The target is stationary phase growth adaptation protein: MLDEVMQWKAFEAEDGTIFDLSFLDAKKVTYTHSFAGKPDVSYDFWVTYSCHCFTKDYPHQSEAEQQALAYVSPKETRPFCQQRYILARQHLCQIVENLASAEYTITDAGYGSYITAKVLTDDGETVWYHVPFRVYRERKKYRLHVLSAYPAPERRGGGKIGFFKIAYNLRMGKPLPSNPHK

The starting binder is an antibody Fv: VH: QVQLQQSGPRLVRPSQTLSLTCAISGDSISDVFPYWSWIRQSPSRGLEWLGRTAGISGGINDYAVSVKSRITVNPDTSRNQFTLQLNSVTPEDTALYYCARENFRLDSGGFYIAYWGQGTLVTVSS VL: QSALTQPASVSGSPGQSITISCTGTSSKPRYLDSLSWYQQHPDKAPKVLLYEVSKRPSGVSSRFSGSKSGNTASLTISGLQAEDQADYHCSSSAGIDEWVFGGGTKLTVL

Predicted structure:
């Protein structure tokens, strides 16, 4: 079951510093597919973000560190991660709101999920910011849930999938597209 | 190599807006790890960080609490530069102003200031 | 008052090692984890020497080293040279809108 939170409470560090999370509140995003000589087709998704977008459970953290960073969500408690928070604040919403753009290649991530990545460069080293997500229909609403957002040294592989193919199949009730061999 | 070149007026009257520009060469304002900031220095307060921008359109900027109500930092991607606007200045805003490039550190989630502009001494007086 | 406290001045002779301290408050211990040091010669912009306590950017001499113990970070300059005469600032970015600078230390090389 996905952790679909409508409004994220700020994280308060033990020294009183406040990290606002409202930029990750649920919101409607419209993706518009344009055709030469045809009317545009719009797809409205209600977008939600998992707490994994700003938390990370590291093996080296002591119990005291985990407690000091504890962030309680409806489904789980996880340590707040300032690295993930800052990256999400700068990049995550822009990527998600522009998933249909030619700038972002979407690939099959397996297990009914998709992933895109944005290249980041840090003082001569390349880092890829990965954004795995799922789409589904709930009653009359199309949902897009961001499962996580994290940096890694290499881009995760996978078969390429077009965003509008995903959106179209979801609207038509067809099986979501897969491409496991690419 | 990254270079930061500052420009703007050196004298501003009280109650007016202080505006400075920082031009970037050897890097792009829209690069994903650097943050672009303004810092000022005076004998009475020392170094004082004012605020930053991530350089992306519609991005969230961060401002020091002491100036948050009066400050704006604006990126200009078409000119590869960013600006400082500080409203309603008083003589206490007299300082040497620096633009800077901050590096974000993935390991710690913190920042340090990698490159500094040459500095612009701004005097606020009648 | 700054949350980072430095001595106003230190002095040393060429060839000596000297240490400049930067003490945080006990209420904000995470300030020291992201601590950086800057060197500033007269009429020049500051230049980074160290970040994350002890990490040295490319091009900075190994004569500059950093450490942390308890609530105090230290910049050590070994083999002191005349060109090391400058102001030294410690700084920390402990949050998104919270940068802190120490008051600065003037190093005199005698």
């Amino acid at each position: 079951m996905l952790d679909e939170v409508m409004q994220w409470k700020a994280f308060e560090a033990e020294d009183g510093t406040i990290f606002d999370l409202s930029f990750l509140d649920a919101k409607k995003v419209t993706y518009t597919h344009s055709f030469a000589g045809k009317p545009d087709v719009s797809y409205d998704f209600w977008v939600t973000y998992s707490c994994h977008c700003f938390t990370k459970d590291y093996p080296h953290q002591s119990e005291a560190e985990q407690q000091a960073l504890a962030y309680v969500s409806p489904k789980e408690t996880r340590p707040f991660c300032q690295q993930r928070y800052i990256l999400a604040r700068q990049h995550l919403c822009q990527i998600v709101e522009n998933l249909a753009s030619a700038e972002y290649t979407i690939t099959d991530a397996g297990y009914g999920s998709y992933i895109t990545a944005k290249v980041l460069t840090d003082d001569g080293e390349t880092v890829w910011y990965h954004v795995p997500f799922r789409v589904y229909r709930e009653r009359k609403k199309y949902r897009l849930h961001v499962l996580s957002a994290y940096p890694a040294p290499e881009r995760r592989g996978g078969g390429k999938i077009g965003f509008f193919k995903i959106a179209y199949n979801l609207r038509m009730g067809k099986p979501l597209p897969s491409n496991p061999h690419k | 190599q990254v270079q930061l070149q500052q420009s703007g007026p050196r004298l501003v009257r009280p109650s007016q807006t202080l505006s400075l520009t920082c031009a970037i060469s050897g890097d792009s304002i829209s690069d994903v790890f650097p943050y672009w900031s303004w810092i000022r220095q005076s004998p009475s307060r020392g170094l004082e960080w004012l605020g930053r921008t991530a350089g992306i359109s519609g991005g969230i900027n961060d401002y020091a609490v002491s100036v948050k109500s009066r400050i704006t930092v604006n990126p200009d991607t078409s000119r590869n530069q960013f600006t400082l606007q500080l409203n309603s200045v008083t003589p206490e805003d007299t300082a040497l102003y620096y633009c800077a490039r901050e590096n974000f550190r993935l390991d710690s989630g913190g920042f340090y200031i990698a490159y500094w502009g040459q500095g612009t001494l701004v005097t606020v007086s009648s | 008052q700054s949350a980072l406290t430095q001595p106003a001045s230190v002095s040393g002779s060429p060839g000596q090692s000297i240490t400049i301290s930067c003490t945080g408050t006990s209420s904000k211990p995470r300030y020291l984890d992201s601590l950086s040091w800057y060197q500033q010669h007269p009429d020049k912009a500051p230049k980074v020497l160290l970040y994350e306590v002890s990490k040295r950017p490319s091009g900075v001499s190994s004569r500059f080293s950093g450490s942390k113990s308890g609530n105090t970070a230290s910049l050590t300059i070994s083999g002191l040279q005349a060109e090391d005469q400058a102001d030294y600032h410690c700084s920390s970015s402990a949050g998104i809108d919270e940068w802190v600078f120490g008051g600065g230390t003037k190093l005199t090389v005698l």

The site centres on a helical stretch of the target from Q82 to H91, flanked by one patch around D15, T17 and F19 and another around L120, T121, D122 and V127. At the start, the heavy-chain loops cover the helix and the L120 patch, while the light chain reaches the helix and the D15 patch. Numbering is sequential along each chain, not by an antibody scheme. All structures and binding outcomes here are computed rather than measured.

## Mutant 1: two CDR-H3 hydrophobes

Judged against the starting design, heavy-chain F104->W + L106->I is predicted to diminish binding. Heavy-chain F104 rests on target Q83 and I86, while heavy-chain L106 touches target Q83, V127 and P151 and hydrogen-bonds to Q83 through its backbone. The mutant cannot be placed reliably. A larger ring or a beta branch may fit poorly, but the two effects cannot be separated.

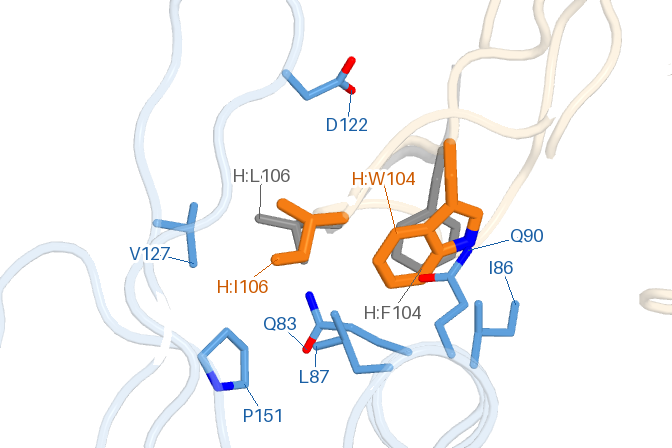
Heavy-chain F104->W + L106->I near target Q83, I86 and V127, with old side chains gray, new ones orange and target residues blue. Only one of the repeated predictions is pictured each time, with dashes for its possible hydrogen bonds; the text follows the consensus of the predictions, so the two can differ.

## Mutant 2: a CDR-H3 glycine

The heavy-chain G110->Y mutant's affinity is estimated to be far higher than that of the start. The glycine has no stable contact, whereas the tyrosine lies against target Q82, probably covering surface that was left open. Light-chain K28 also picks up target E14. This becomes the current lead.

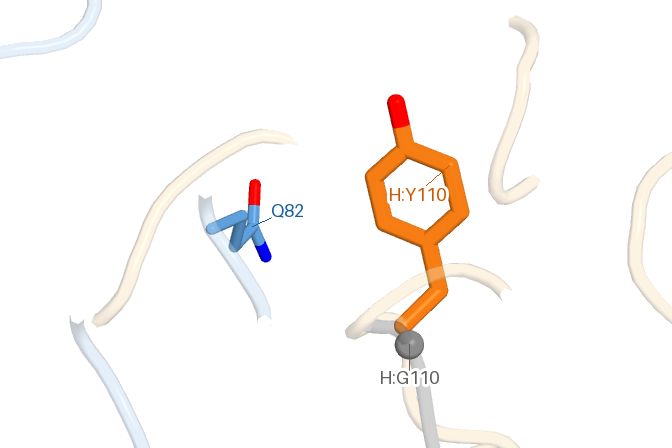
Heavy-chain G110->Y beside target Q82.

## Mutant 3: CDR-H3 and CDR-L1

If heavy-chain Y110->Q + F111->E + light-chain L32->Y is introduced, binding is expected to weaken sharply. In the lead, the two heavy-chain rings cover target Q82 and I86, and light-chain L32 makes no lasting contact. No dependable pose emerges, and a carboxylate facing the hydrophobic target I86 is one plausible cause.

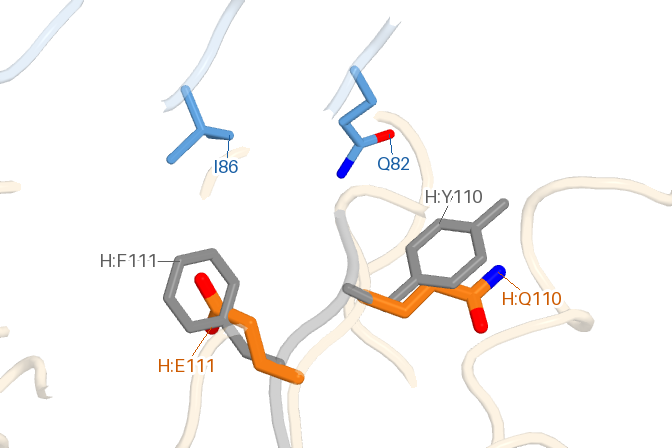
Heavy-chain Y110->Q + F111->E, laid onto the lead's pose, with target Q82 and I86.

## Mutant 4: CDR-H2 and CDR-H3

The predicted outcome of heavy-chain I60->F + F104->P is a large loss of binding. Heavy-chain I60 leans on target R89, and heavy-chain F104 on target I86 and L87. The mutant's placement is uncertain. Proline removes a ring from that hydrophobic surface and may distort the loop, though the bulkier CDR-H2 residue could also contribute.

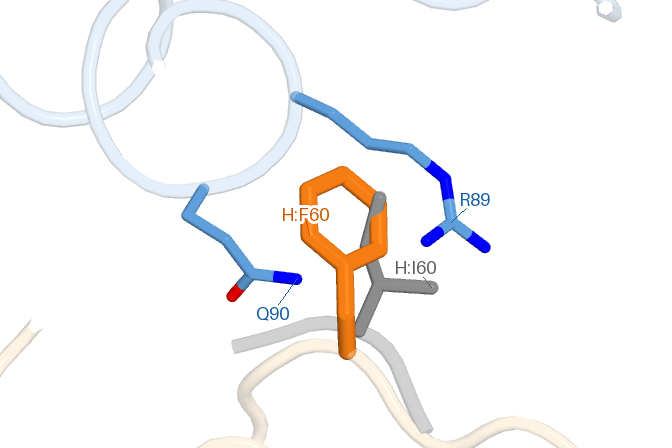
Heavy-chain I60->F, laid onto the lead's pose, with target R89 and Q90.

## Mutant 5: the CDR-L1 arginine

For light-chain R30->I, binding is expected to fall steeply. The arginine forms a salt bridge with target D15, hydrogen-bonds to target T17 and Q82, and touches target A13 and F19. Isoleucine offers neither charge nor side-chain hydrogen bonds, which probably explains why no convincing complex is found.

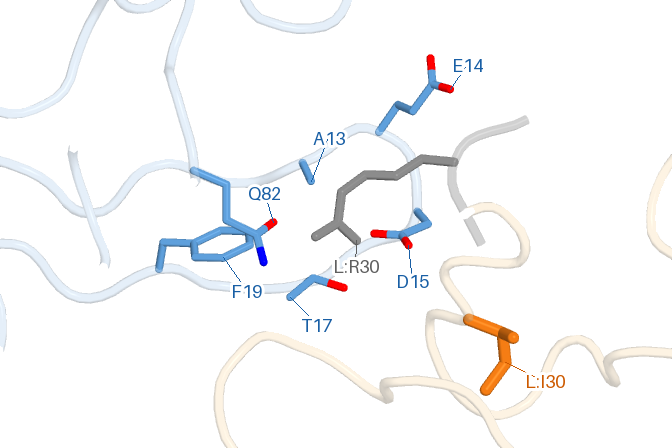
Light-chain R30->I, laid onto the lead's pose, with target D15, T17, F19 and Q82.

## Mutant 6: across the heavy-chain loops

With heavy-chain Y35->F + I60->V + Y110->I, computed affinity is greatly decreased relative to the current lead. The swaps remove the hydroxyl that bonds to target Q90, shorten the side chain on target R89 and take the ring off target Q82. Without a trustworthy pose, any of these could be responsible.

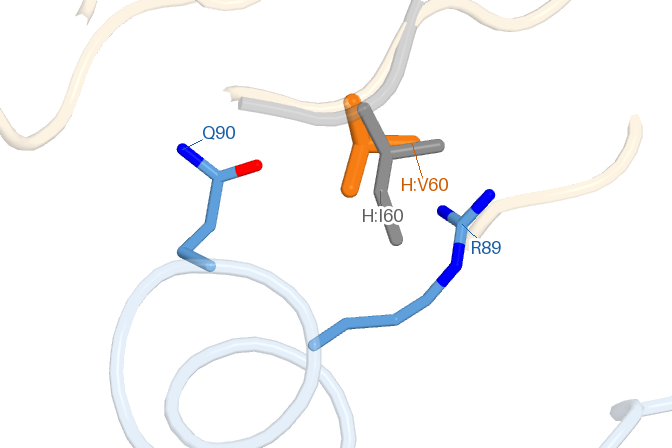
Heavy-chain I60->V near target R89 and Q90.

## Mutant 7: CDR-H2 and CDR-L3

Against the current lead, heavy-chain I60->S + light-chain A94->E confers much weaker predicted binding. Light-chain A94 only grazes target D15, T17 and F19, so glutamate may crowd this spot and repel the aspartate. Serine also offers target R89 less surface than isoleucine does. Both ideas come from the lead, since the mutant has no settled pose.

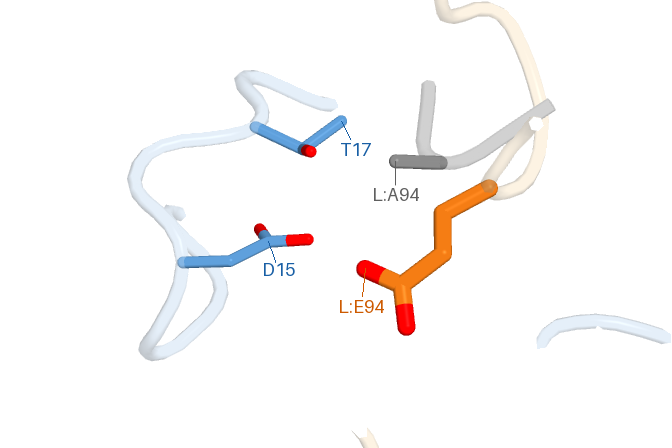
Light-chain A94->E near target D15 and T17.

## Mutant 8: a CDR-H1 ring

The heavy-chain F33->Y mutant's affinity is estimated to be far below the current lead's. Phenylalanine sits on target L120, D122 and V127. With tyrosine the binder shifts, trading target V127 for L87 and forming a backbone hydrogen bond to target Q90. Heavy-chain N103 gains a bond to target D123, and light-chain K28 leaves target E14. The added hydroxyl seems hard to accommodate in the original arrangement.

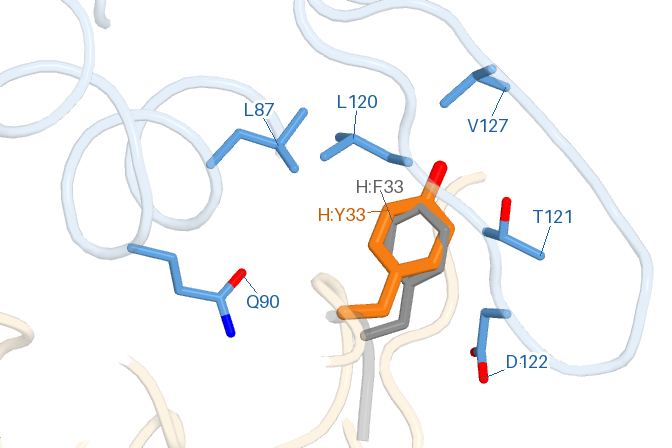
Heavy-chain F33->Y among target L87, Q90, L120, D122 and V127.

## Mutant 9: CDR-H1 and CDR-L1

If heavy-chain V32->T + light-chain Y31->R is introduced, binding is predicted to improve. Valine touches target H91 and L120. The similarly shaped threonine keeps L120 and bonds to the backbone of target T121 through both hydroxyl and main chain. The light-chain tyrosine rests on target D15, whereas the arginine merely brushes D15 and T17. Light-chain A94 also gains a backbone bond to target Q82. Threonine looks the likelier contributor, but it is not tested alone. Both swaps are carried forward.

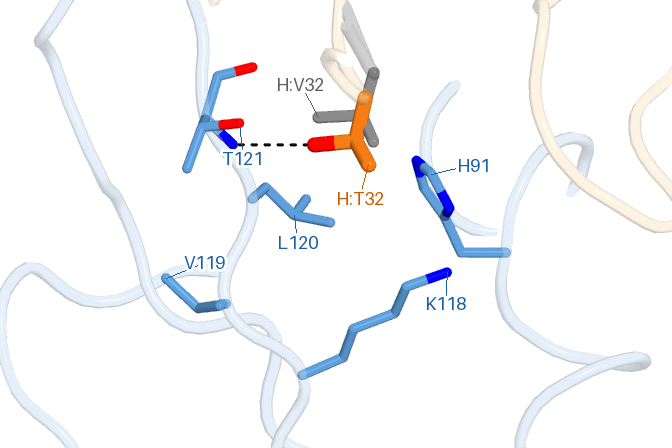
Heavy-chain V32->T beside target H91, L120 and T121.

## Mutant 10: histidine in CDR-L1

The modelled outcome of light-chain R30->H is a loss of binding. In this lead, the arginine lies against target E14 and D15 and pairs with E14. Histidine, shorter and mostly neutral, only skims target A13 and D15. Light-chain R31 gains a salt bridge to target D15, apparently without making up the difference.

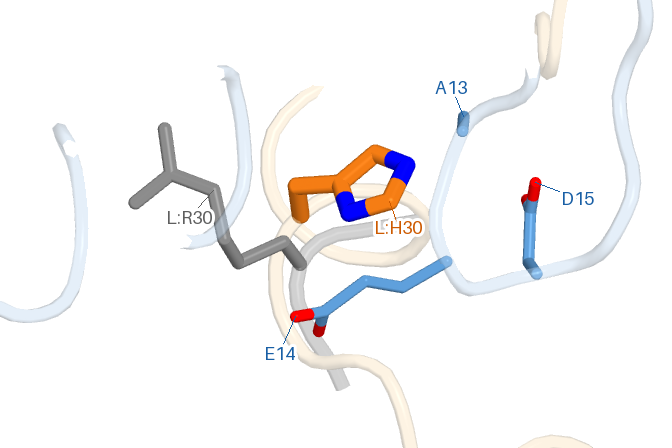
Light-chain R30->H near target A13, E14 and D15, with the lead laid onto the mutant's pose.

## Mutant 11: CDR-H3 and CDR-L3

For heavy-chain R101->D + Y110->S + light-chain G95->H, binding is expected to drop sharply. Aspartate puts a like charge where arginine pairs with target D122, and serine removes the ring on target Q82. Histidine adds bulk where glycine just reaches target Q82 and I86. Each could hurt, and the pose is too uncertain to choose among them.

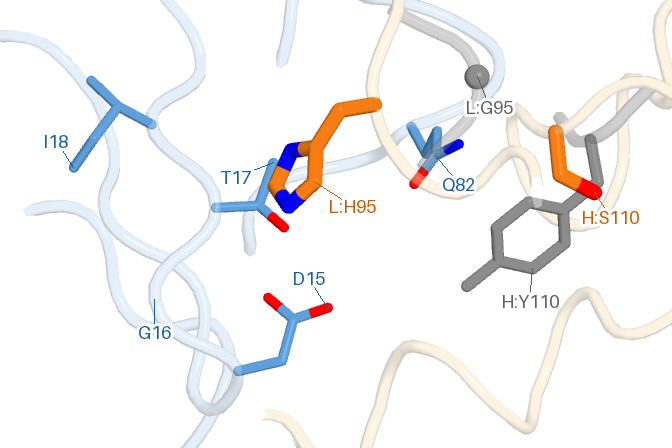
Light-chain G95->H + heavy-chain Y110->S, laid onto the lead's pose, with target D15, T17 and Q82.

## Mutant 12: three smaller side chains

With heavy-chain F33->I + R101->K + light-chain I96->V, computed affinity is increased relative to the current lead. Heavy-chain I33 gives up target V127, keeps L120 and D122, and adds a main-chain hydrogen bond with target T121. Lysine preserves the salt bridge to target D122, which heavy-chain D31 and P34 now also touch. Light-chain V96 holds target F19 and Y85 but drops T17 and R89. Closer seating of CDR-H1 may explain the gain, though no swap is isolated. All three enter the lead.

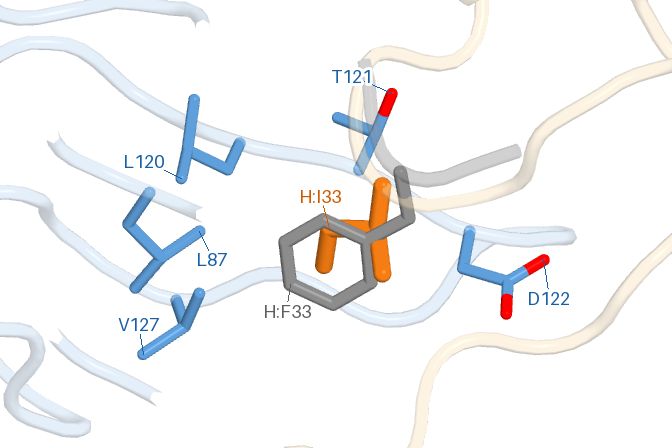
Heavy-chain F33->I beside target L120, T121, D122 and V127.

## Mutant 13: along the target helix

Judged against the current lead, heavy-chain I60->L + L106->F + Y110->D diminishes predicted binding. Heavy-chain L60 stays on target R89 but loses a backbone bond to Q90. Heavy-chain F106 keeps its backbone bond to target Q83 and its contact with V127, trading target L87 for packing against Q83 and P151. Aspartate hydrogen-bonds to target Q82, which may be a poor exchange for the tyrosine's broad contact.

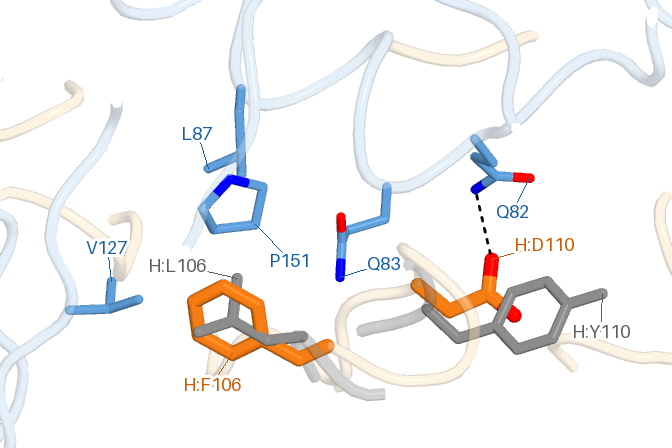
Heavy-chain L106->F + Y110->D with target Q82, Q83, L87, V127 and P151.

## Mutant 14: CDR-H1 and CDR-H3

The affinity of heavy-chain D31->L + L106->R + F111->P is estimated to be far lower than the current lead's. The first swap removes a side chain that hydrogen-bonds to target T121 and the D123 backbone. The second brings charge to hydrophobic target L87 and V127, and the third strips the ring from target I86. All are plausible costs, but there is no reliable pose to confirm them.

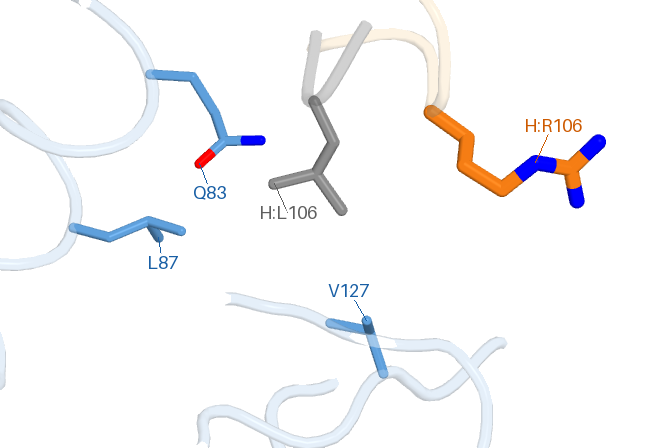
Heavy-chain L106->R, laid onto the lead's pose, with target Q83, L87 and V127.

## Mutant 15: three CDR-H3 positions

If heavy-chain K101->H + G109->S + F111->L is introduced, binding is predicted to weaken greatly. Histidine loses the salt bridge to target D122. Glycine's backbone bond to target Q82 gives way to one between serine and target Q83, with a new contact on target Y58, while leucine stays on target I86. The whole binder shifts, perhaps reflecting both the lost charge pair and a rearranged loop.

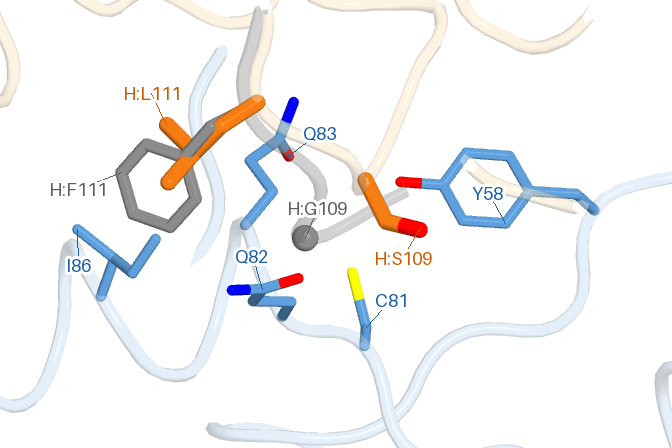
Heavy-chain G109->S + F111->L near target Y58, Q82, Q83 and I86, with the lead laid onto the mutant's pose.

## Mutant 16: CDR-H1 and CDR-H2

The computed outcome of heavy-chain D31->L + T32->W + I60->L is a loss of binding. Tryptophan reaches target L87 and K118, but heavy-chain positions 31, 32 and 33 all lose their hydrogen bonds to target T121. Heavy-chain L60 again lacks the backbone bond to target Q90. New contacts, including a salt bridge from heavy-chain K101 to target D123, apparently do not compensate.

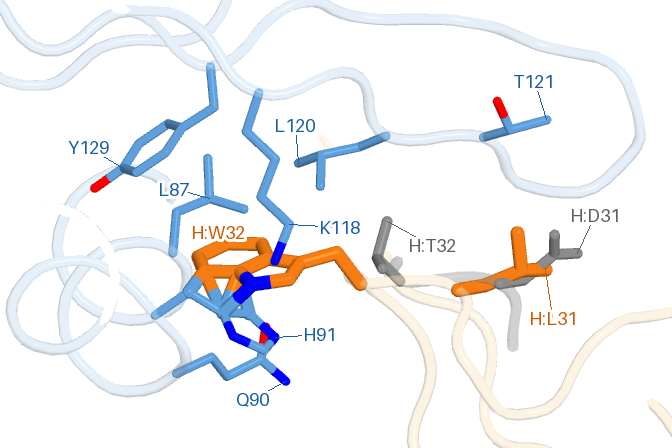
Heavy-chain D31->L + T32->W with target L87, H91, K118, L120 and T121.

## The final design and what the target wants

The best design is mutant 12, predicted to bind far better than the start, with a confidently modelled interface. It carries heavy-chain V32->T + F33->I + R101->K + G110->Y and light-chain Y31->R + I96->V.

Its sequence is: VH: QVQLQQSGPRLVRPSQTLSLTCAISGDSISDTIPYWSWIRQSPSRGLEWLGRTAGISGGINDYAVSVKSRITVNPDTSRNQFTLQLNSVTPEDTALYYCAKENFRLDSGYFYIAYWGQGTLVTVSS VL: QSALTQPASVSGSPGQSITISCTGTSSKPRRLDSLSWYQQHPDKAPKVLLYEVSKRPSGVSSRFSGSKSGNTASLTISGLQAEDQADYHCSSSAGVDEWVFGGGTKLTVL

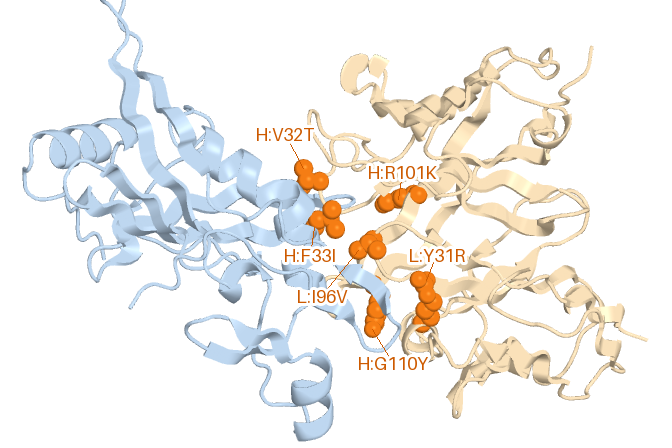
The final complex, with the target pale blue, the binder pale orange and side chains that differ from the start as orange spheres.

Along the target helix, the predictions favor aromatic and aliphatic cover from CDR-H3. Heavy-chain Y110 on target Q82 is the one gain traced to a single swap. Beside it, heavy-chain F104, L106 and F111 cover target I86, L87 and V127, and heavy-chain G109 bonds to target Q82 through its backbone. Heavy-chain I60 and D62 meet target R89 with packing and a salt bridge.

On the flanks, they favor specific polar partners. Compact heavy-chain T32 and I33 bond to the backbone of target T121, with heavy-chain D31 adding hydrogen bonds nearby. Lysine or arginine at heavy-chain 101 pairs with target D122. At light-chain 30, facing the target's D15 patch, arginine is preferred to isoleucine or histidine, while light-chain V96 covers target F19 and Y85.

The clearest things to avoid are tyrosine at heavy-chain 33 and the loss of light-chain R30. Less directly, because the swaps come in combination, the predictions disfavor charge or proline in place of the CDR-H3 hydrophobes, bulk at heavy-chain 32, replacement of heavy-chain I60, an acid at light-chain 94 and loss of the positive charge at heavy-chain 101.